Student: The target is a protein containing a peptidase S24/S26A/S26B/S26C domain, from Eubacteriales, and the sequence may be just one domain. The site spans its N-terminal segment, a helix and a strand with flanking loops.

Target: MRYQLKEFEAVIQEVLDSGGEFQLYPRGSSMLPLIREGRDWVMLVQKGKTLHPNDIVLYHRKDGSFVLHRIVKVRSDGYVLCGDNQVQLETGIQDHQIIALVKGIGRKGRQVSNQSLWLRLYEWIWCCLPFRKLYFRILGHRYPKSF

Starting binder, 72 residues: DKEKYKYAVELANETLNLLLNADESTTIDSIKEKAKKAFDRLLPKASPEQAKELKKFYKLIMEALEAIKAKQ

This is the structural model for those sequences.
């Protein structure tokens, strides 16, 4: 991302406070396979009082960068986030850092609801971090090690 | 009352995506020009109430773009 968006955050917040929705065209590969740069966009809405595991959120880091990742766990010390194409957890994300919630995913002028059966199945299988870590471990151990 | 913000939100959304998709050849001034063209395109479509919010957001967007430019 060429420009830091901290100064634009007020505009984003005013849109969300007015009940508006943002269409964001994400960049990068961290949300693969679900969200692909150049193919997909996401609909961002005002977050509610309560965020849950599997919610996808836009948040800012301390360095001012904006990130789009999935909530893996809600803890007393903050949210735990991870991209769908990653295994490294980001911990300690506070509620004030979370700007918006993904309501749905758009593709070729259509919007896929976050309530669709496909997304629920995807969440059940791929977004289970122990399964994803095991899958990547199997890829690295495709054949038995020899002594 | 979500309808009164329709064009203001469209302008903000278009400007945000210009910022996100900026490359080495994209200047803040070019984004400001595109935001002005979008504003000029949307304003005639707006009711008086919609125009009020669109003008408010346009001012906020331009202030934000100037702040981004000043940090370069």

How do they meet?

Tutor: All structures and effects here come from computer prediction, not measurement. The binder's first and third helices cover the target's hydrophobic F8, V11, I12, V15, F22 and L24, while its first loop and second helix meet target Y3. Each candidate is compared with the baseline, the best design so far.

Student: Is K2R+T26W predicted to bind worse than the starting design?

Tutor: Yes, worse. Binder T26 makes backbone hydrogen bonds to target R2 and Y3, and tryptophan keeps only the latter. Position 2 hardly reaches the target either way, so the bulky ring may be disturbing the loop.

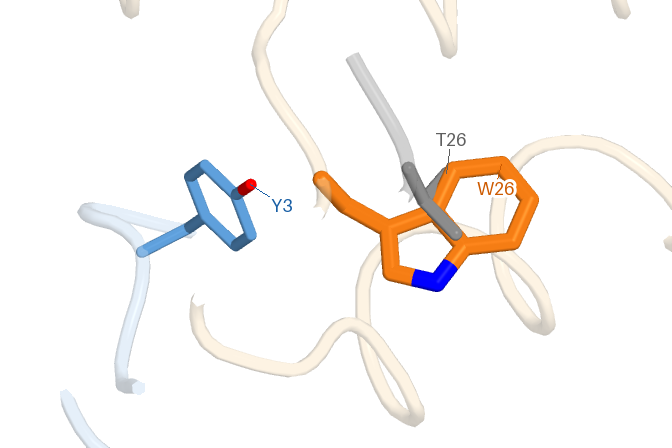
T26W beside target Y3, with the old side chain gray, the new one orange and target residues blue. Here and below, any dashes link polar atoms that lie close in one sampled model; the text goes by what most predictions agree on, which may be fewer bonds.

Student: How would you rate I28L+F57Y for predicted affinity?

Tutor: Positive, most likely, and it becomes the baseline. In the third helix, tyrosine keeps phenylalanine's packing on target E14 and V15 and adds a hydrogen bond to the E14 backbone. Binder L28 still rests on target Y3 and gains a backbone bond there. Either could contribute.

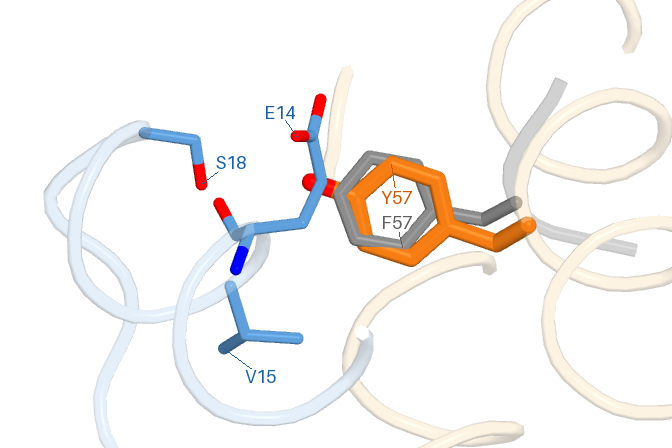
F57Y with target E14, V15 and S18.

Student: Is D1S+L28I likely to make the binder stickier?

Tutor: No, likely unchanged, so the baseline stays. Binder position 1 has no stable contact, and isoleucine holds target Y3 as leucine does. That suggests the earlier gain owes more to the tyrosine.

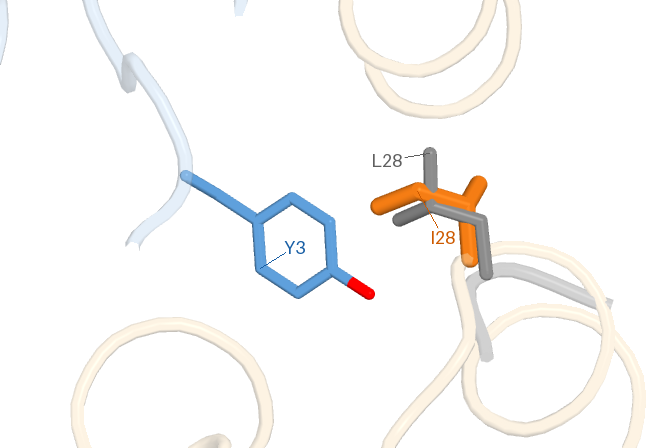
L28I with target Y3.

Student: Is L20I+A22N expected to bind worse?

Tutor: No, it is equivalent, and we keep the baseline. At the end of the first helix, L20 touches target M1, L5, L24 and F66, while isoleucine reaches only L24. New bonds from binder N22 to target R27 and binder N21 to target Y25 may compensate.

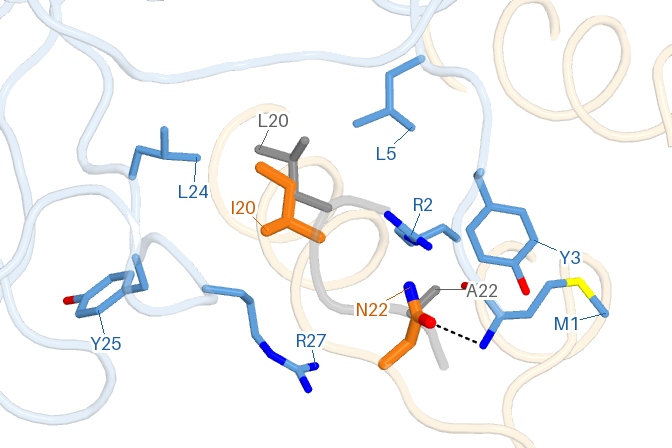
L20I+A22N with target M1, Y3, L5, L24, Y25 and R27.

Student: How does V9H+L28I rate for predicted affinity?

Tutor: Positive, most likely, making it the new baseline. Binder V9 touches only target V15. Histidine also reaches G20 and hydrogen-bonds to S18, as binder Y57 now does too. Since I28 keeps the same contacts, the likely cause is a polar ring suiting the end of the target helix.

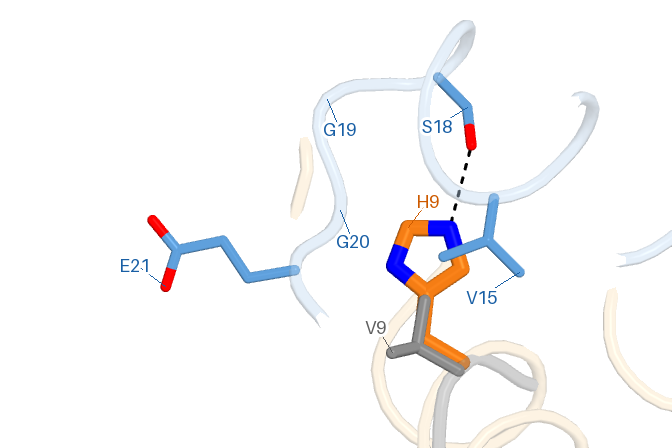
V9H with target V15, S18 and G20.

Student: Is L20V+N21Q likely to be stickier?

Tutor: Yes, likely stickier, and both substitutions carry forward. Valine keeps target L24 and trades L5 and F66 for M1. The longer glutamine still lies against target R27, but bonds to the Y25 backbone in place of R27. Their contributions cannot be separated.

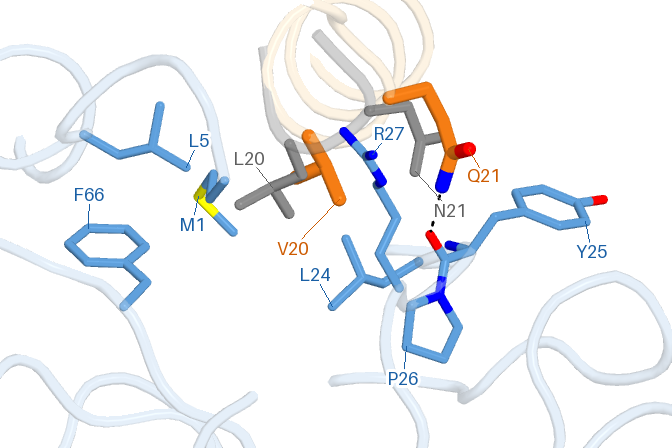
L20V+N21Q with target M1, L24, Y25 and R27.

Student: Does H9I+V20Y come out worse in predicted binding?

Tutor: Yes, worse. Isoleucine retains only target V15, and both binder hydrogen bonds to S18 disappear. Tyrosine adds contact with target Y25, P26 and F66, but touching more surface does not rescue the pair.

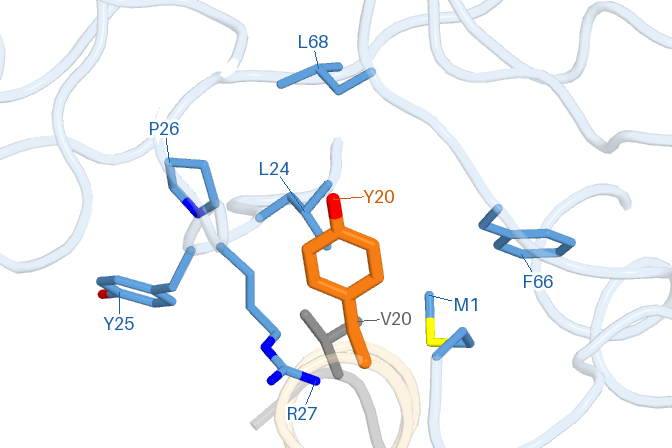
V20Y with target M1, L24, Y25, P26 and F66.

Student: What is the predicted effect of K2Q+I68L on affinity?

Tutor: Null, most likely, so neither is kept. Glutamine adds a bond to the target's S18 backbone, while position 68, late in the third helix, shifts from target Y3 to E7. These edge contacts may simply matter little.

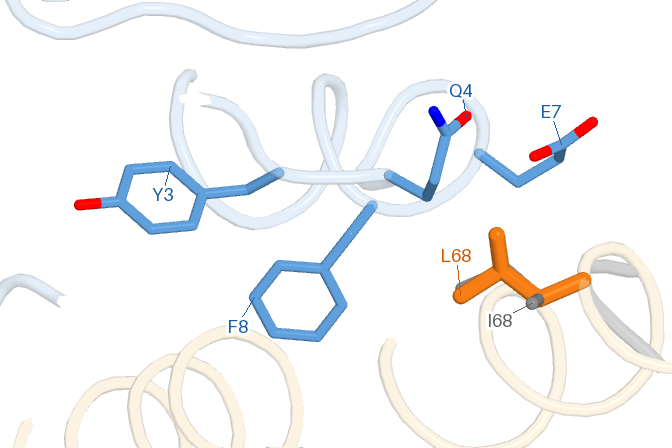
I68L with target Y3, Q4, E7 and F8.

Student: Would L19F+I28F make it stickier?

Tutor: No, likely less sticky. Binder L19 nestles among target Y3, L5 and F8, and phenylalanine loses Y3. F28 loses stable contact altogether. The space around target Y3 seems to suit aliphatic side chains better than rings.

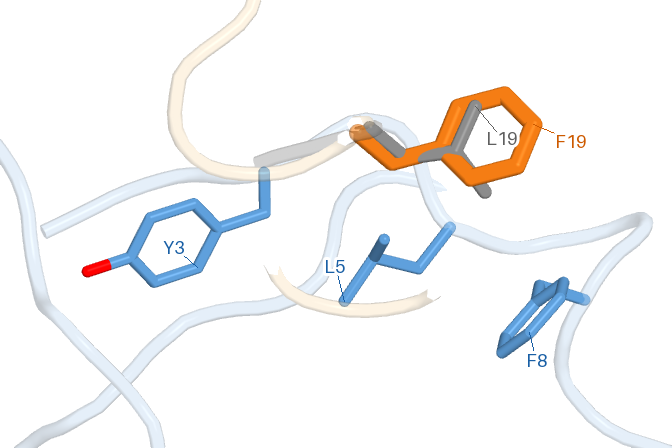
L19F with target Y3, L5 and F8.

Student: Is L19F+I61E predicted to bind worse?

Tutor: Yes, far worse. F19 again misses target Y3, now touching Q4. Binder I61 covers target F8 and V11, whereas glutamate keeps only V11. Putting charge against this hydrophobic face is probably costly, and binder Q21 also loses its contacts.

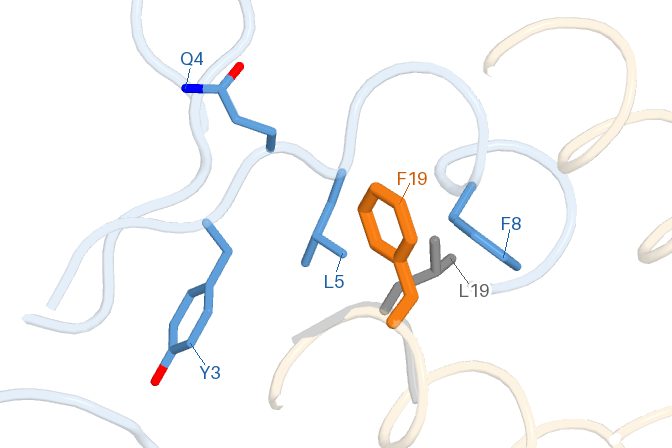
L19F with target Y3, Q4, L5 and F8.

Student: How would you rate H9I+A22R for predicted affinity?

Tutor: Negative, most likely. Isoleucine again gives up target S18 and G20. Arginine loses alanine's packing on target R2 and Y3, perhaps because it is bulky and positive near two target arginines. Binder T26 and I28 also lose their backbone bonds to Y3.

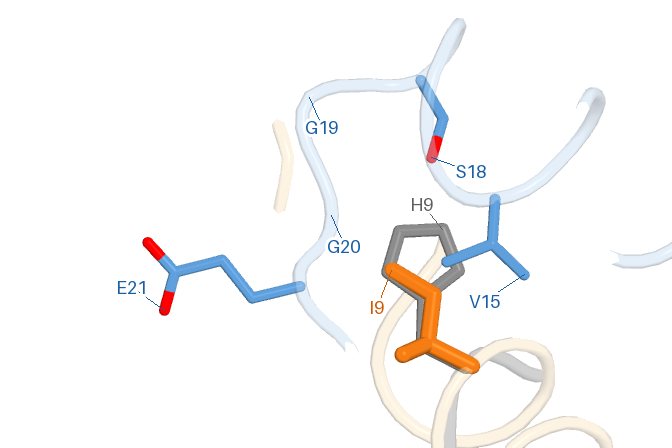
H9I with target V15, S18 and G20.

Student: Is K2R+N13H likely to be stickier?

Tutor: No, likely much less sticky. Binder N13, midway along the first helix, bonds to the backbone of target Q23. Histidine keeps the contact with F22 but loses that bond, suggesting the small amide fits the strand edge closely. Arginine only grazes target G19.

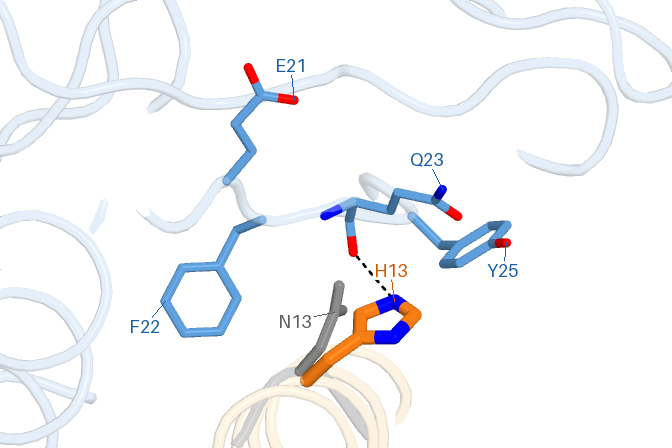
N13H with target E21, F22, Q23 and Y25.

Student: Is V20K+I28T expected to bind worse?

Tutor: Yes, far worse. Lysine leaves target M1 and L24 for Y25, threonine lets go of Y3, and binder L16 loses I12 and L24. Both substitutions put polar groups where hydrophobic ones sit, which plausibly loosens the interface.

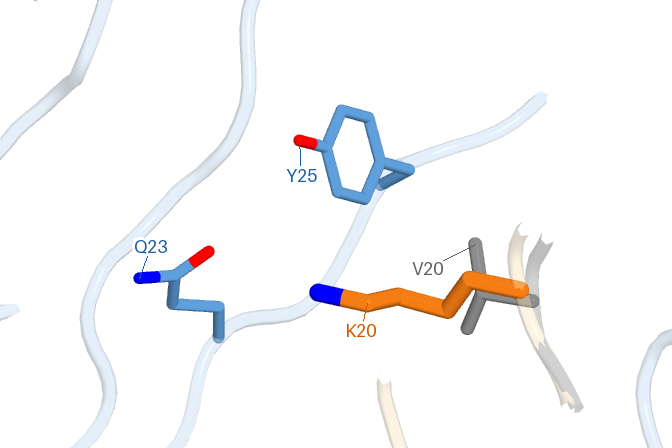
V20K with target Q23 and Y25, the old binder overlaid on the new pose.

Student: How does N13L+A22V rate for predicted affinity?

Tutor: Strongly negative, most likely. Leucine touches target F22 and Q23, but its side chain cannot make asparagine's hydrogen bond. Valine loses target R2, and binder Q21 loses Y25 and R27. Both replacements of N13 lose the same bond, which hints at its importance.

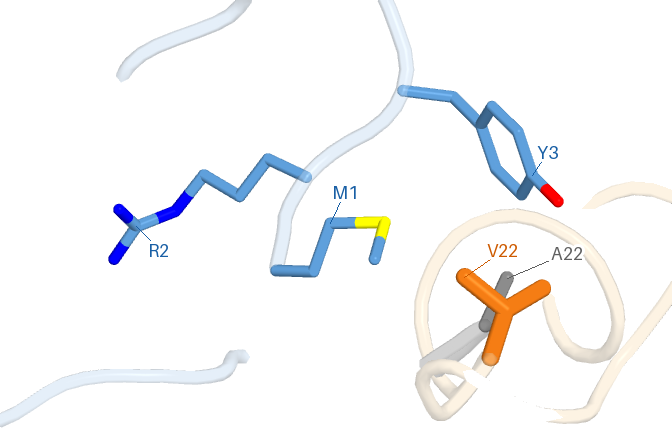
A22V with target M1, R2 and Y3.

Student: Would L16I+I68F make it stickier?

Tutor: No, likely much less sticky. Binder L16 sits centrally among target F8, I12, F22 and L24, and isoleucine, branching nearer the backbone, misses L24. F68 leaves target Y3 for Q4, E7 and F8. Either shape change could unsettle the fit.

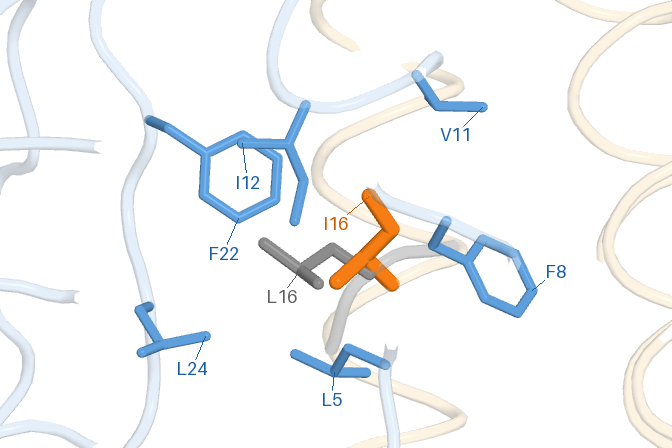
L16I with target F8, I12, F22 and L24.

Student: Is K2T+T15Y predicted to bind worse?

Tutor: Yes, far worse. Binder T15 tucks against target F8, while tyrosine meets V11 instead, and binder contacts with L5 and F22 fall away. The ring may be too large here. Threonine at position 2 also loses target G19.

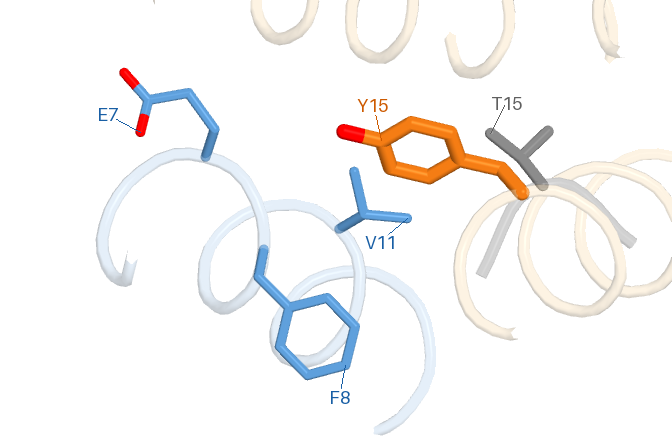
T15Y with target E7, F8 and V11.

Student: What is the predicted effect of N17S+I28F on affinity?

Tutor: Strongly negative, most likely. Binder N17 bonds to the backbones of target Q23 and Y25, and serine, probably too short, makes no stable contact. F28 again loses target Y3, so two anchors go together.

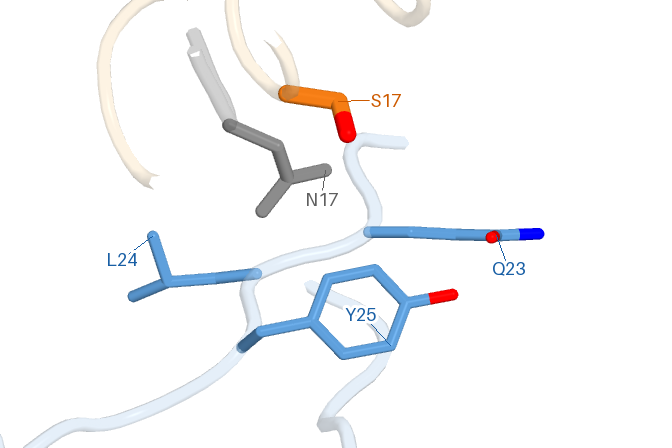
N17S with target Q23, L24 and Y25.

Student: Is K2Y+Y57L likely to be stickier?

Tutor: No, likely unchanged, and the baseline stays. Binder Y2 touches target G19 as lysine does. Leucine keeps target E14 but loses V15 and both hydrogen bonds, while binder L60 gains V11. The contacts do not clearly explain the tie, but Y57 seems replaceable in this setting.

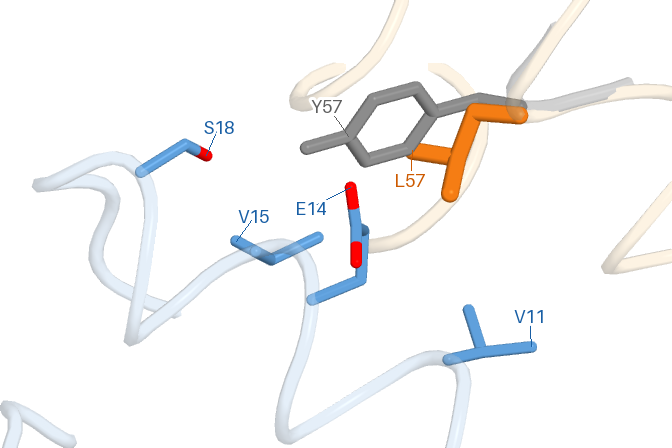
Y57L with target V11, E14, V15 and S18.

Student: Which design is best overall?

Tutor: The one carrying V9H+L20V+N21Q+F57Y, with position 28 back at isoleucine. It is predicted to bind far better than the start, with a confidently modelled interface.

Final binder: DKEKYKYAHELANETLNLLVQADESTTIDSIKEKAKKAFDRLLPKASPEQAKELKKYYKLIMEALEAIKAKQ

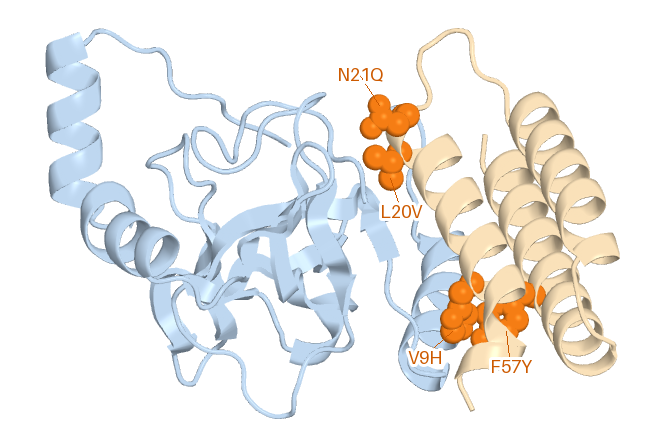
The final complex, with the target pale blue, the binder pale orange and side chains that differ from the start as orange spheres.

Student: What does this target want from a binder?

Tutor: Because the substitutions come in pairs, single-position lessons are inferences. The predictions favor an aliphatic center, with binder L16, L19 and I61 and a small T15 around target F8, plus isoleucine or leucine at 28 against target Y3. Along the target strand, they favor amides at binder 13, 17 and 21 that bond to the backbone of Q23 and Y25, with a compact hydrophobic residue at 20. Near target S18 they favor histidine at binder 9, with tyrosine a useful option at 57.

They disfavor aromatic bulk at binder 15, 19, 26 and 28, charge at 20 or 61, and losing the asparagines at 13 and 17.